# Mutations at the interface of an antibody Fv and a Bifidobacterium Zn-ribbon protein

Target, a Zn-ribbon protein from Bifidobacterium: MVMTGNEDVARAEDTEDTEVVCPYCGSRNIADILCGMPAFDAELRRKLDEGKVALGSCAIEFDRPMPSHHCNDCGEEF

Starting antibody Fv: VH: QVQLVQSGAEVKKPGASVKVSCKAFGYSLLHERIHWVRQAPGQGLEWVGWIRFLYGDTNYAQKFQGRVTMTRDTSISTAYMELSRLRSDDTAVYYCARYNKLTQSFDIWGQGTMVTVSS VL: DIQMTQSPSSVSASVGDRVTIACRASESVEFLVNWYQQRPGKAPQLLIYAFALLQSGVPSRFSGSGSGTDFTLTINSLQPEDFATYYCQQVLSTPFTFGGGTKLEIK

Predicted structure:
């Protein structure tokens, strides 16, 4: 903890983040759906293990918009 | 420590129906999809369909459309697959498997239920 | 439906050998291919997901590679416990089809 005083660099970064909330259950425990060819490295594995990302397809699912998020609490995509 | 435990072996006559159960232990299935996969003796794996536990909606391989019905009972964490109008080529081991949506994989499998259809 | 063609259908190899199993999809499945090991009389077990990521507890002698339509499972330094049948599976779209399997026999 080397930060001192009123320095809010993290707050500025947080201010630009739009918090994603599950529209079905209100959860904030959301994974980002990755499509295409991500780098298959240790960082991807860590994010999968932590529930921060979910693997997905760039293909259009029939009768639904392409989801970009997965709710870890209710299992819905949105 | 999630386990999927299936009902015991069944012997059926052609034209009958069979209903296989798949009960989860150590984990709630409420927000999961349960998939069913079958394997005829000495043959490969064949996807049958899935049921989403929360809503009870299903998706079946076209080959089984009209003969398979998947249901669930959320109060006992159990999924069911019923196959009707059985014929001898329905003889197979029937597996249930949990679909992990983060990894898009079947990471937990039931032990299998042998269904034998013989005259 | 996406067809998964697996080759060879069987292979015999010695302990310590490198074995390679191929899987071809009839159309691109991106990176959404899984590999399963099935020992006689047992349920399949997940080995590899996302074509190359090892499931927890799987020995590092197993590896996956490929992209699009062509995928490979490799076993380096084959061990006696690797006697099993191996299946690829696409999970891009339903029905989630499997390859026909490769039976690995140890000489």
């Amino acid at each position: 903890m080397v930060m001192t005083g009123n320095e809010d660099v993290a707050r500025a970064e947080d201010t630009e983040d739009t918090e994603v909330v599950c529209p079905y259950c209100g959860s904030r425990n959301i994974a980002d759906i990755l499509c295409g060819m991500p780098a298959f490295d240790a960082e991807l594995r860590r994010k999968l293990d932590e529930g921060k990302v979910a693997l997905g397809s760039c293909a259009i699912e029939f009768d639904r918009p392409m989801p970009s998020h997965h709710c870890n609490d209710c299992g819905e995509e949105f | 420590q999630v386990q999927l435990v299936q009902s015991g072996a069944e012997v059926k006559k052609p034209g009958a129906s069979v209903k296989v159960s798949c009960k989860a232990f150590g984990y709630s299935l409420l927000h999961e999809r349960i998939h069913w996969v079958r394997q005829a003796p000495g043959q490969g794996l064949e996807w049958v369909g899935w049921i989403r536990f929360l809503y009870g909606d299903t998706n079946y391989a076209q080959k089984f459309q009209g003969r398979v019905t998947m249901t669930r009972d959320t109060s006992i964490s159990t999924a069911y697959m019923e196959l009707s109008r059985l014929r001898s080529d329905d003889t197979a081991v029937y597996y249930c498997a949990r679909y992990n949506k983060l990894t898009q994989s079947f990471d937990i499998w039931g032990q299998g239920t042998m269904v034998t259809v013989s005259s | 439906d996406i067809q998964m063609t697996q080759s060879p259908s069987s292979v015999s190899a010695s302990v310590g050998d490198r074995v390679t199993i191929a899987c071809r999809a009839s159309e691109s499945v991106e990176f959404l291919v899984n590999w399963y090991q099935q020992r006689p009389g047992k349920a399949p077990q997940l080995l590899i997901y996302a074509f190359a990521l090892l499931q927890s507890g799987v020995p590092s002698r197993f590896s996956g590679s490929g992209s699009g339509t062509d995928f490979t499972l490799t076993i380096n330094s084959l061990q006696p416990e690797d006697f099993a049948t191996y299946y690829c599976q696409q999970v891009l779209s339903t029905p989630f089809t499997f390859g026909g399997g490769t039976k690995l026999e140890i000489k």

In the starting complex, VL lay against a largely hydrophobic target surface that included Met37, Pro38, Phe40, Leu48 and Leu55. CDR-H3 met the target strand carrying Ala54 and Leu55, while CDR-H1 and CDR-H2 reached the more polar stretch from Asp73 to Glu76. Binder residues are labelled VH or VL, and numbering is sequential along each chain.

All structures and outcomes were computed rather than measured, with effects on binding assessed from the predicted interfaces. Each variant carried one mutation and was compared with the best design so far, from which it was made.

## The central strand and its surroundings

The first mutation was VL Tyr49 to His, at a framework position where the tyrosine rested against target Leu48 and Leu55. The variant was predicted to lower affinity and was set aside. No reliable pose was obtained, but a smaller, more polar ring would plausibly cover these leucines less well.

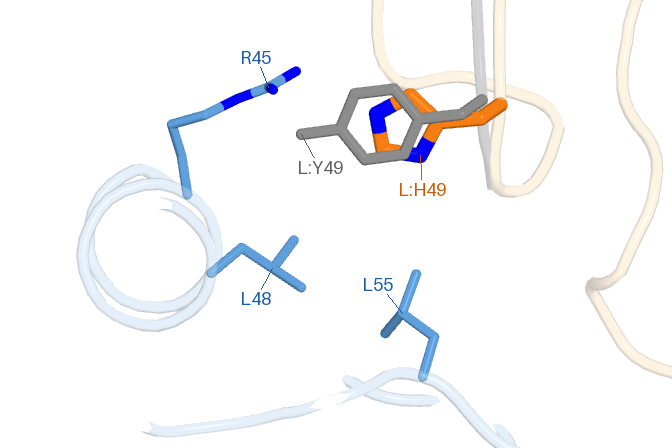
VL Tyr49 to His near target Arg45, Leu48 and Leu55, with the old side chain in gray, the new one in orange and target residues in blue. Each close-up shows one of several predicted models, with close polar atoms joined by dashes; the text counts only contacts that most of the models share.

VH Leu102 to Asn changed a CDR-H3 residue that touched target Ala54 and His70 and shared a backbone hydrogen bond with Leu55. The predicted binding outlook was neutral, and leucine stayed. The asparagine kept the backbone bond and added hydrogen bonds to target Asn72 and the backbone of Val53. VH Arg52, Leu54 and Tyr55 gained contact with target Cys74, but VH His31 lost it, and VH Tyr55 lost its hydrogen bond to target Glu76. These gains and losses may have cancelled.

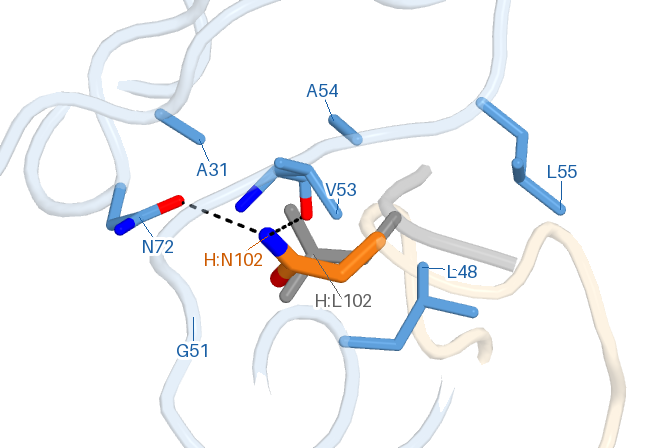
VH Leu102 to Asn, with target Val53, Ala54, Leu55 and Asn72.

VH His31 to Tyr replaced a CDR-H1 histidine that lay against target Asp73 and Cys74 and hydrogen-bonded to their backbone. In the model, this variant engaged the target about as strongly as the best design so far, and it was not adopted. The tyrosine touched only Cys74, suggesting that the histidine's hydrogen bonds contributed little in this design.

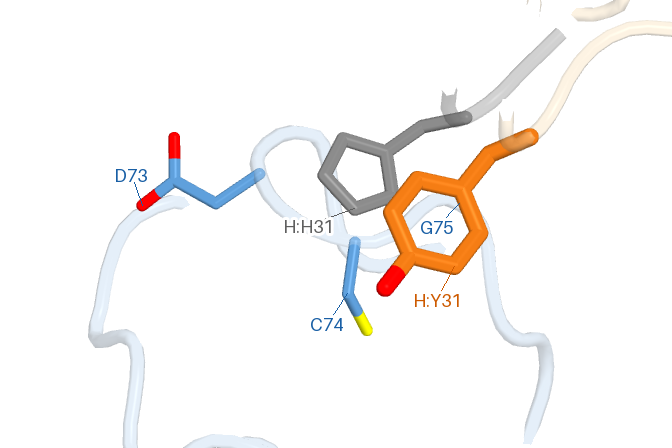
VH His31 to Tyr beside target Asp73, Cys74 and Gly75.

VL Ala50 to Ile enlarged a CDR-L2 residue that only grazed target Phe40 and Leu55. The binder's predicted grip loosened, so alanine was retained. The complex could not be modelled with confidence, although one possibility is that the branched side chain had too little room.

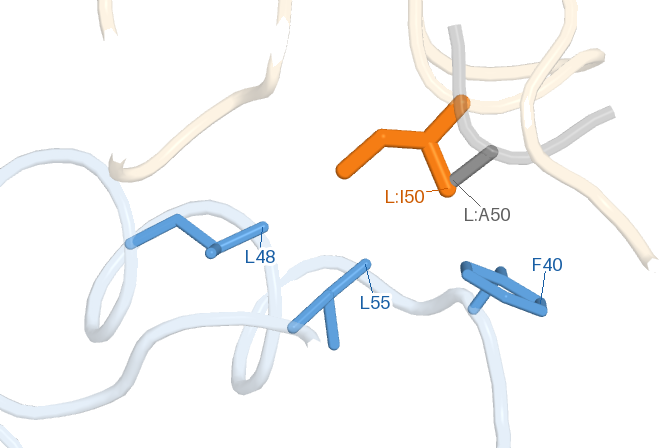
VL Ala50 to Ile, with target Phe40, Leu48 and Leu55.

VL Phe31 to Arg exchanged a CDR-L1 ring that covered target Gly36, Met37, Pro38, Phe40 and Leu55. The prediction classed the variant as affinity-lowering, and it was dropped. Its contacts remained uncertain, but a flexible, charged side chain was probably a poor match for this nonpolar patch.

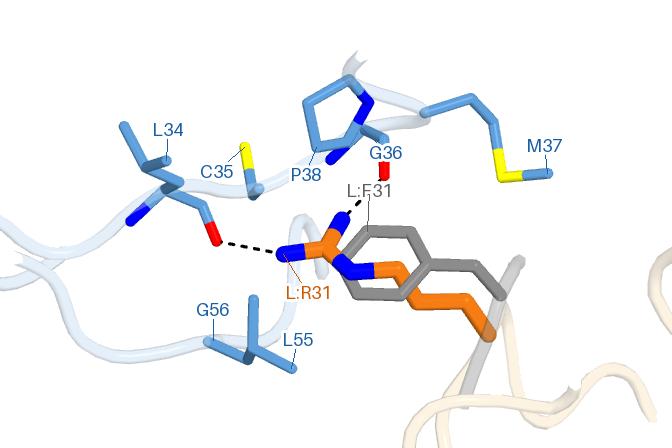
VL Phe31 to Arg near target Gly36, Met37, Pro38 and Leu55.

VH Gln104 to Phe altered a CDR-H3 residue that both leaned on target Leu55 and hydrogen-bonded to its backbone. The computed outlook for binding was negative, and glutamine stayed. No dependable structure emerged. Phenylalanine cannot form the side-chain hydrogen bond, and its rigid ring may also have been difficult to accommodate.

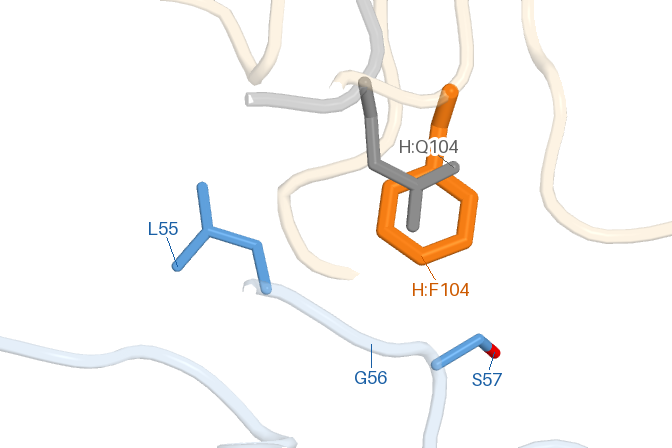
VH Gln104 to Phe beside target Leu55, Gly56 and Ser57.

VL Phe31 to Pro returned to the ring lying over target Gly36 to Pro38, Phe40 and Leu55. This variant was predicted to engage the target less strongly than the best design so far and was discarded. It too lacked a trustworthy pose. Proline may have distorted the loop, but the simplest explanation for both arginine and proline was the loss of a broad aromatic surface.

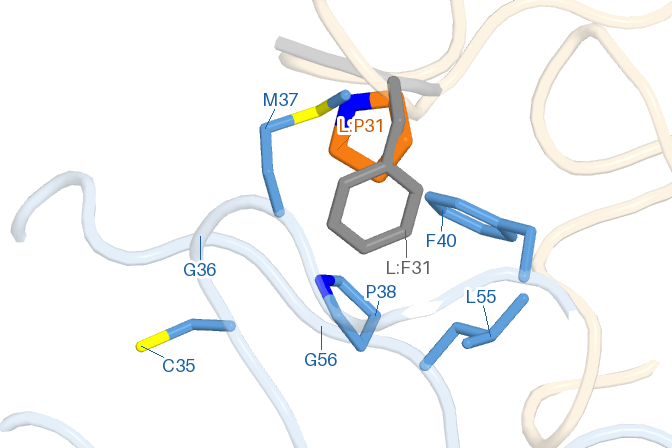
VL Phe31 to Pro, laid onto the earlier design's pose, with target Gly36, Met37, Pro38, Phe40 and Leu55.

VH Gln104 to Ile again removed the amide bonded to the backbone of target Leu55. The modelled grip stayed about as it was, and the mutation was not carried forward. Isoleucine still touched Leu55, without the hydrogen bond, while VL Phe31 lost contact with target Pro38. The bond therefore appeared replaceable, making size or shape the likelier problem with phenylalanine.

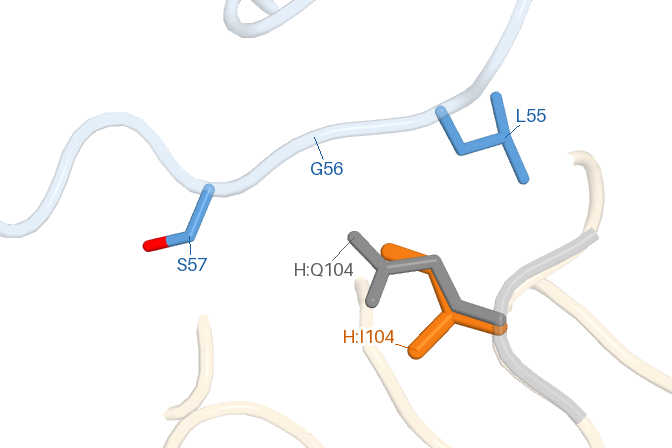
VH Gln104 to Ile, with target Leu55, Gly56 and Ser57.

## The flanks at Cys74 and the target helix

VH Leu54 to Tyr changed a CDR-H2 residue in marginal contact with target Glu76. The variant was computed to preserve affinity, and leucine remained. The tyrosine found no stable partner on the target, which probably explained the lack of effect. Elsewhere, VL Glu30 gained a hydrogen bond to the backbone of target Cys58.

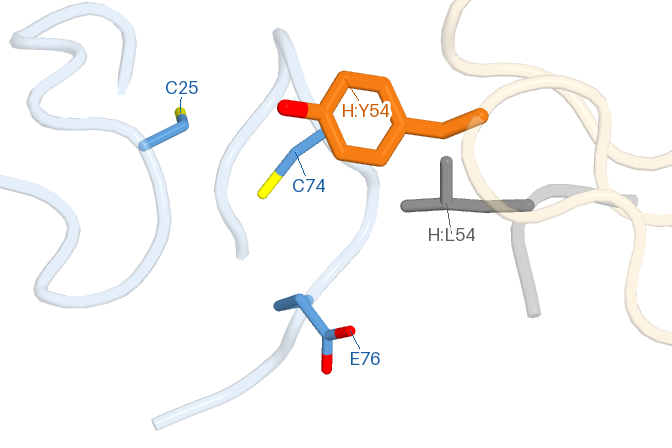
VH Leu54 to Tyr near target Cys25, Cys74 and Glu76.

VL Leu53 to Phe replaced a CDR-L2 leucine that touched target Phe40. The predicted binding outlook was positive, and this variant became the best design so far. The ring kept the Phe40 contact and extended to Leu44, Arg45 and Leu48 on the target helix, while VL Tyr49 gained a hydrogen bond to target Arg45. The larger side chain probably buried hydrophobic surface that leucine could not reach.

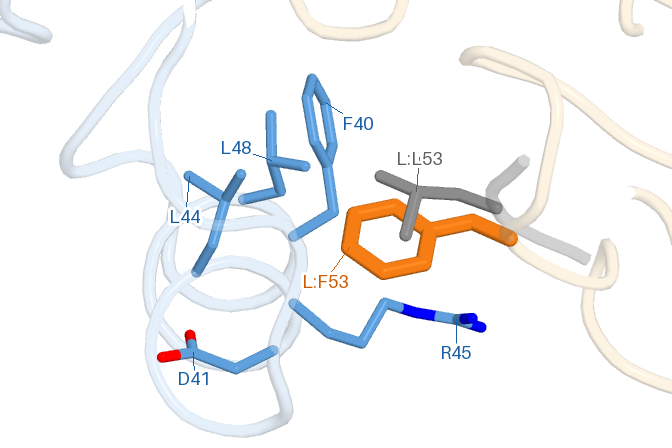
VL Leu53 to Phe, with target Phe40, Leu44, Arg45 and Leu48.

With VL Phe53 in place, VH Thr103 to Leu altered a CDR-H3 residue that just brushed target Leu55. The binder's hold was predicted to weaken, so threonine was kept. The variant could not be placed reliably on the target. As at VL Ala50, light contact may not have meant that there was space for a larger residue.

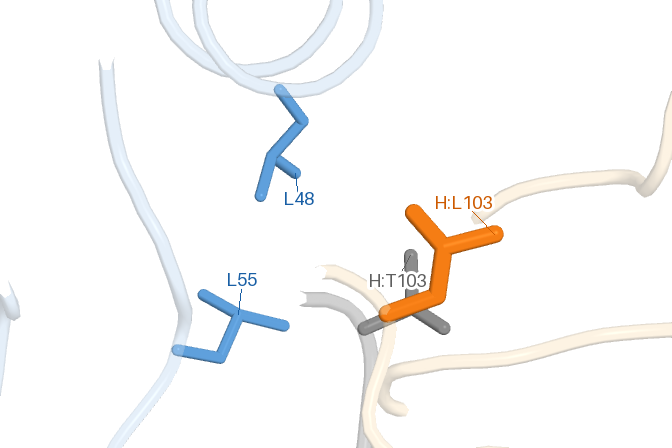
VH Thr103 to Leu near target Leu48 and Leu55.

## The VH loops and the target's C-terminal segment

VH His31 to Arg replaced a histidine that, in the current design, touched target Cys74 and hydrogen-bonded to its backbone. The prediction classed this variant as affinity-preserving, and it was not adopted. Arginine instead bonded to the backbone of target Asn72 and rested on Asp73, apparently an even exchange of contacts.

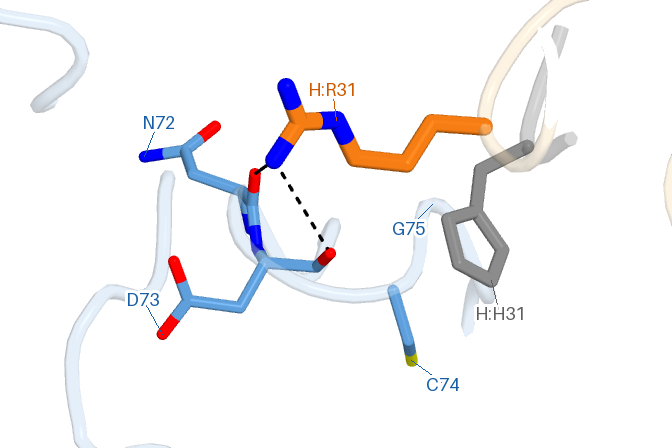
VH His31 to Arg, with target Asn72, Asp73, Cys74 and Gly75.

VH Lys101 to Glu reversed the charge of a CDR-H3 residue that lay against target His70 and, at this stage, formed a salt bridge with Glu77. The computed binding outlook was favorable, and the mutation was carried forward with VL Phe53. Glutamate kept the His70 contact and lost the salt bridge. The contacts did not explain the improvement.

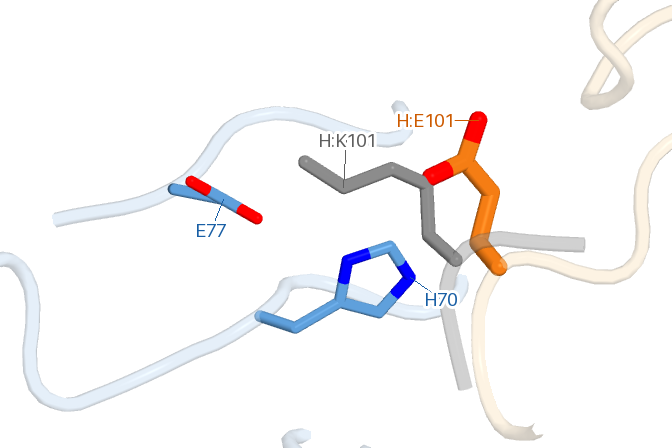
VH Lys101 to Glu beside target His70 and Glu77.

VH Leu54 to Tyr was then made in this new background, where the leucine touched target Cys74. The variant was expected to bind about as strongly as the best design so far, and leucine again stayed. Tyrosine made no persistent target contact, so the leucine's packing was probably of minor importance.

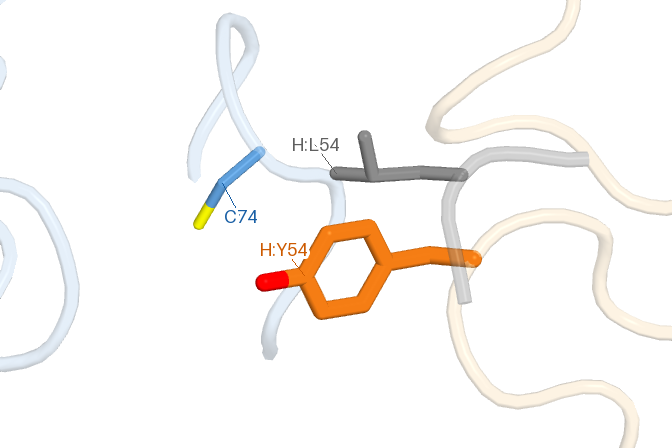
VH Leu54 to Tyr near target Cys74.

VH His31 to Lys changed a histidine that now rested on target Asp73 and hydrogen-bonded to its backbone. The predicted grip was essentially unchanged, and the mutation was not kept. Lysine lay along target Asn72 and Asp73 without that bond, and VL Phe53 lost contact with target Arg45. The added packing may have offset these losses.

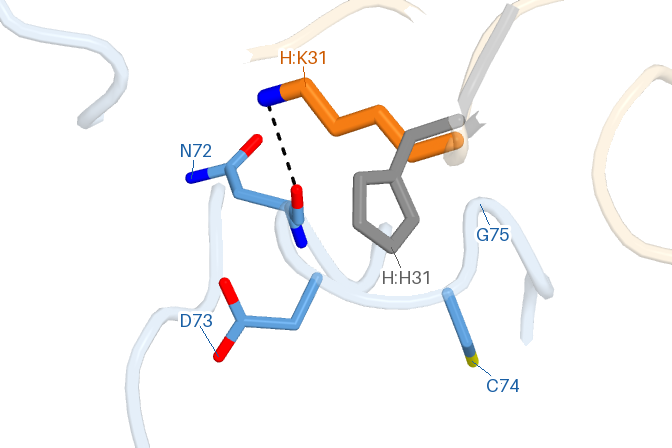
VH His31 to Lys, with target Asn72, Asp73, Cys74 and Gly75.

VH His31 to Arg was repeated on the same design, again replacing the histidine bonded to the target Asp73 backbone. The variant was modelled as affinity-preserving, and histidine remained. Arginine packed against Asp73 and formed a salt bridge with it, while VL Tyr49 lost its hydrogen bond to target Arg45. Surface salt bridges compete with water, which may have limited the value of this one.

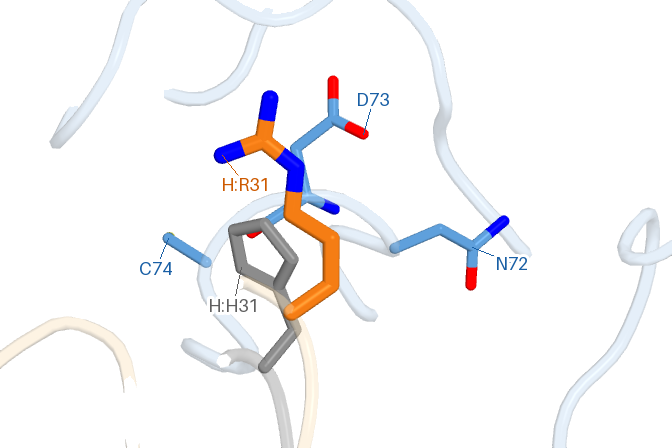
VH His31 to Arg beside target Asn72, Asp73 and Cys74.

VH Leu102 to Asn was also revisited. The leucine still touched target Ala54 and paired with the backbone of Leu55, but no longer contacted His70. The predicted binding outlook was strongly positive, and the variant became the best design so far by a large margin. As before, asparagine kept the backbone pairing and hydrogen-bonded to target Asn72 and the Val53 backbone. VH Arg52 gained a hydrogen bond to the backbone of target Cys74, VH Tyr55 packed against that cysteine, and VH Thr103 reached target Leu48. VL Phe31 lost contact with target Phe40, and VL Tyr49 and Phe53 lost theirs with target Arg45.

The short amide appeared well suited to the polar groups beside the target strand, yet the same bonds had brought no net benefit in the starting design. Its value thus seemed to depend on VL Phe53, VH Glu101 or both, and no variant separated these possibilities.

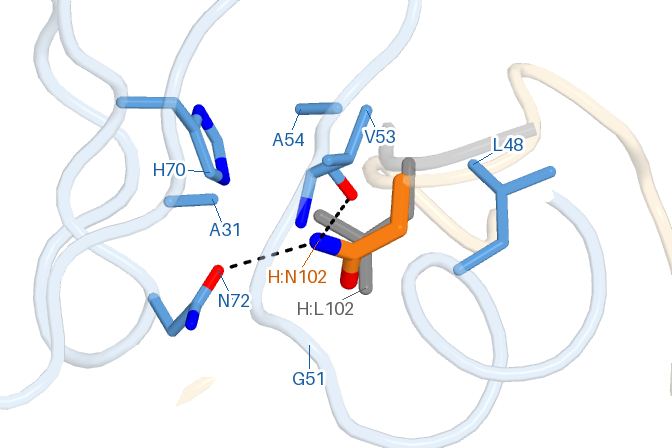
VH Leu102 to Asn, with target Leu48, Val53, Ala54, His70 and Asn72.

VH His31 to Lys was made on the design carrying VH Asn102, where the histidine still touched target Asp73 and bonded to its backbone. The variant was predicted to engage the target less strongly than the best design so far and was set aside. Lysine packed against Asp73 and formed a salt bridge with it, but VL Ala52 lost contact with target Phe40, and VL Phe53 with target Pro38. Because lysine had been tolerated earlier, the cost may have come from a shift in how this particular design sat on the target.

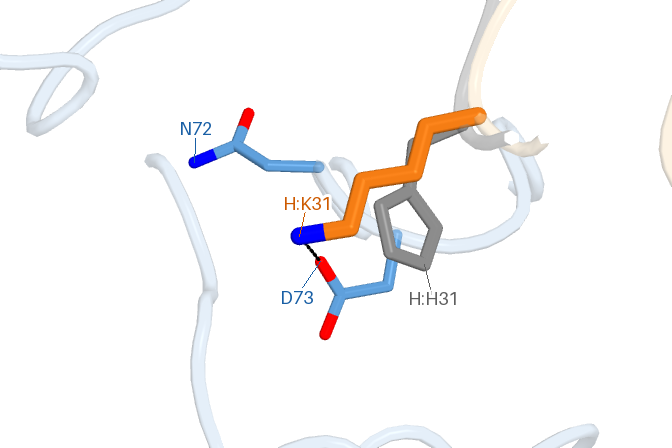
VH His31 to Lys near target Asn72 and Asp73.

## The whole interface

The best design overall combined VL Leu53 to Phe, VH Lys101 to Glu and VH Leu102 to Asn. Its interface was modelled with confidence, and its predicted binding was far better than that of the starting Fv.

Final design: VH: QVQLVQSGAEVKKPGASVKVSCKAFGYSLLHERIHWVRQAPGQGLEWVGWIRFLYGDTNYAQKFQGRVTMTRDTSISTAYMELSRLRSDDTAVYYCARYNENTQSFDIWGQGTMVTVSS VL: DIQMTQSPSSVSASVGDRVTIACRASESVEFLVNWYQQRPGKAPQLLIYAFAFLQSGVPSRFSGSGSGTDFTLTINSLQPEDFATYYCQQVLSTPFTFGGGTKLEIK

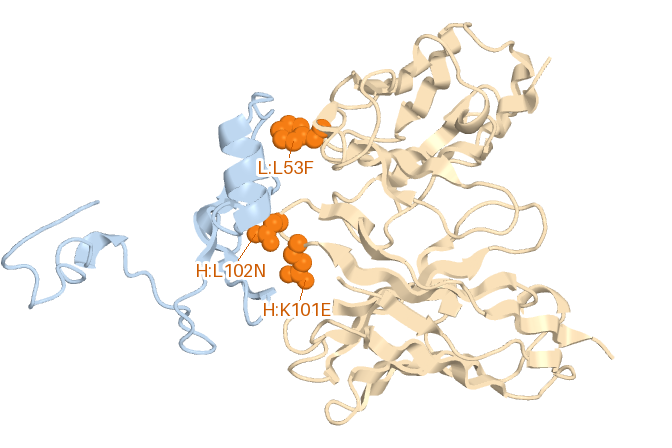
The final complex, with the target in pale blue, the binder in pale orange and the side chains that differ from the start as orange spheres.

On the target's hydrophobic face, the predictions favored aromatic side chains: VL Phe31 over target Gly36 to Pro38 and Leu55, VL Tyr49 against Leu48 and Leu55, and VL Phe53 spanning Pro38, Phe40 and the helix. Along the target strand, they favored backbone pairing with Leu55 and a small amide at VH 102 that could reach target Val53 and Asn72, in a design already carrying VL Phe53 and VH Glu101. Glutamate was preferred to lysine at VH 101, against target His70, for reasons that remained unclear. VH 104 accepted either glutamine or isoleucine against target Leu55.

Around target Asp73 and Cys74, the predictions were more tolerant, but no substitution at VH 31 or VH 54 improved them, even when it added a salt bridge. They argued against lysine at VH 31 once VH Asn102 was present, against giving up the large aromatic rings at VL 31 and VL 49, and against adding hydrophobic bulk close to target Leu55 with isoleucine at VL 50, leucine at VH 103 or phenylalanine at VH 104.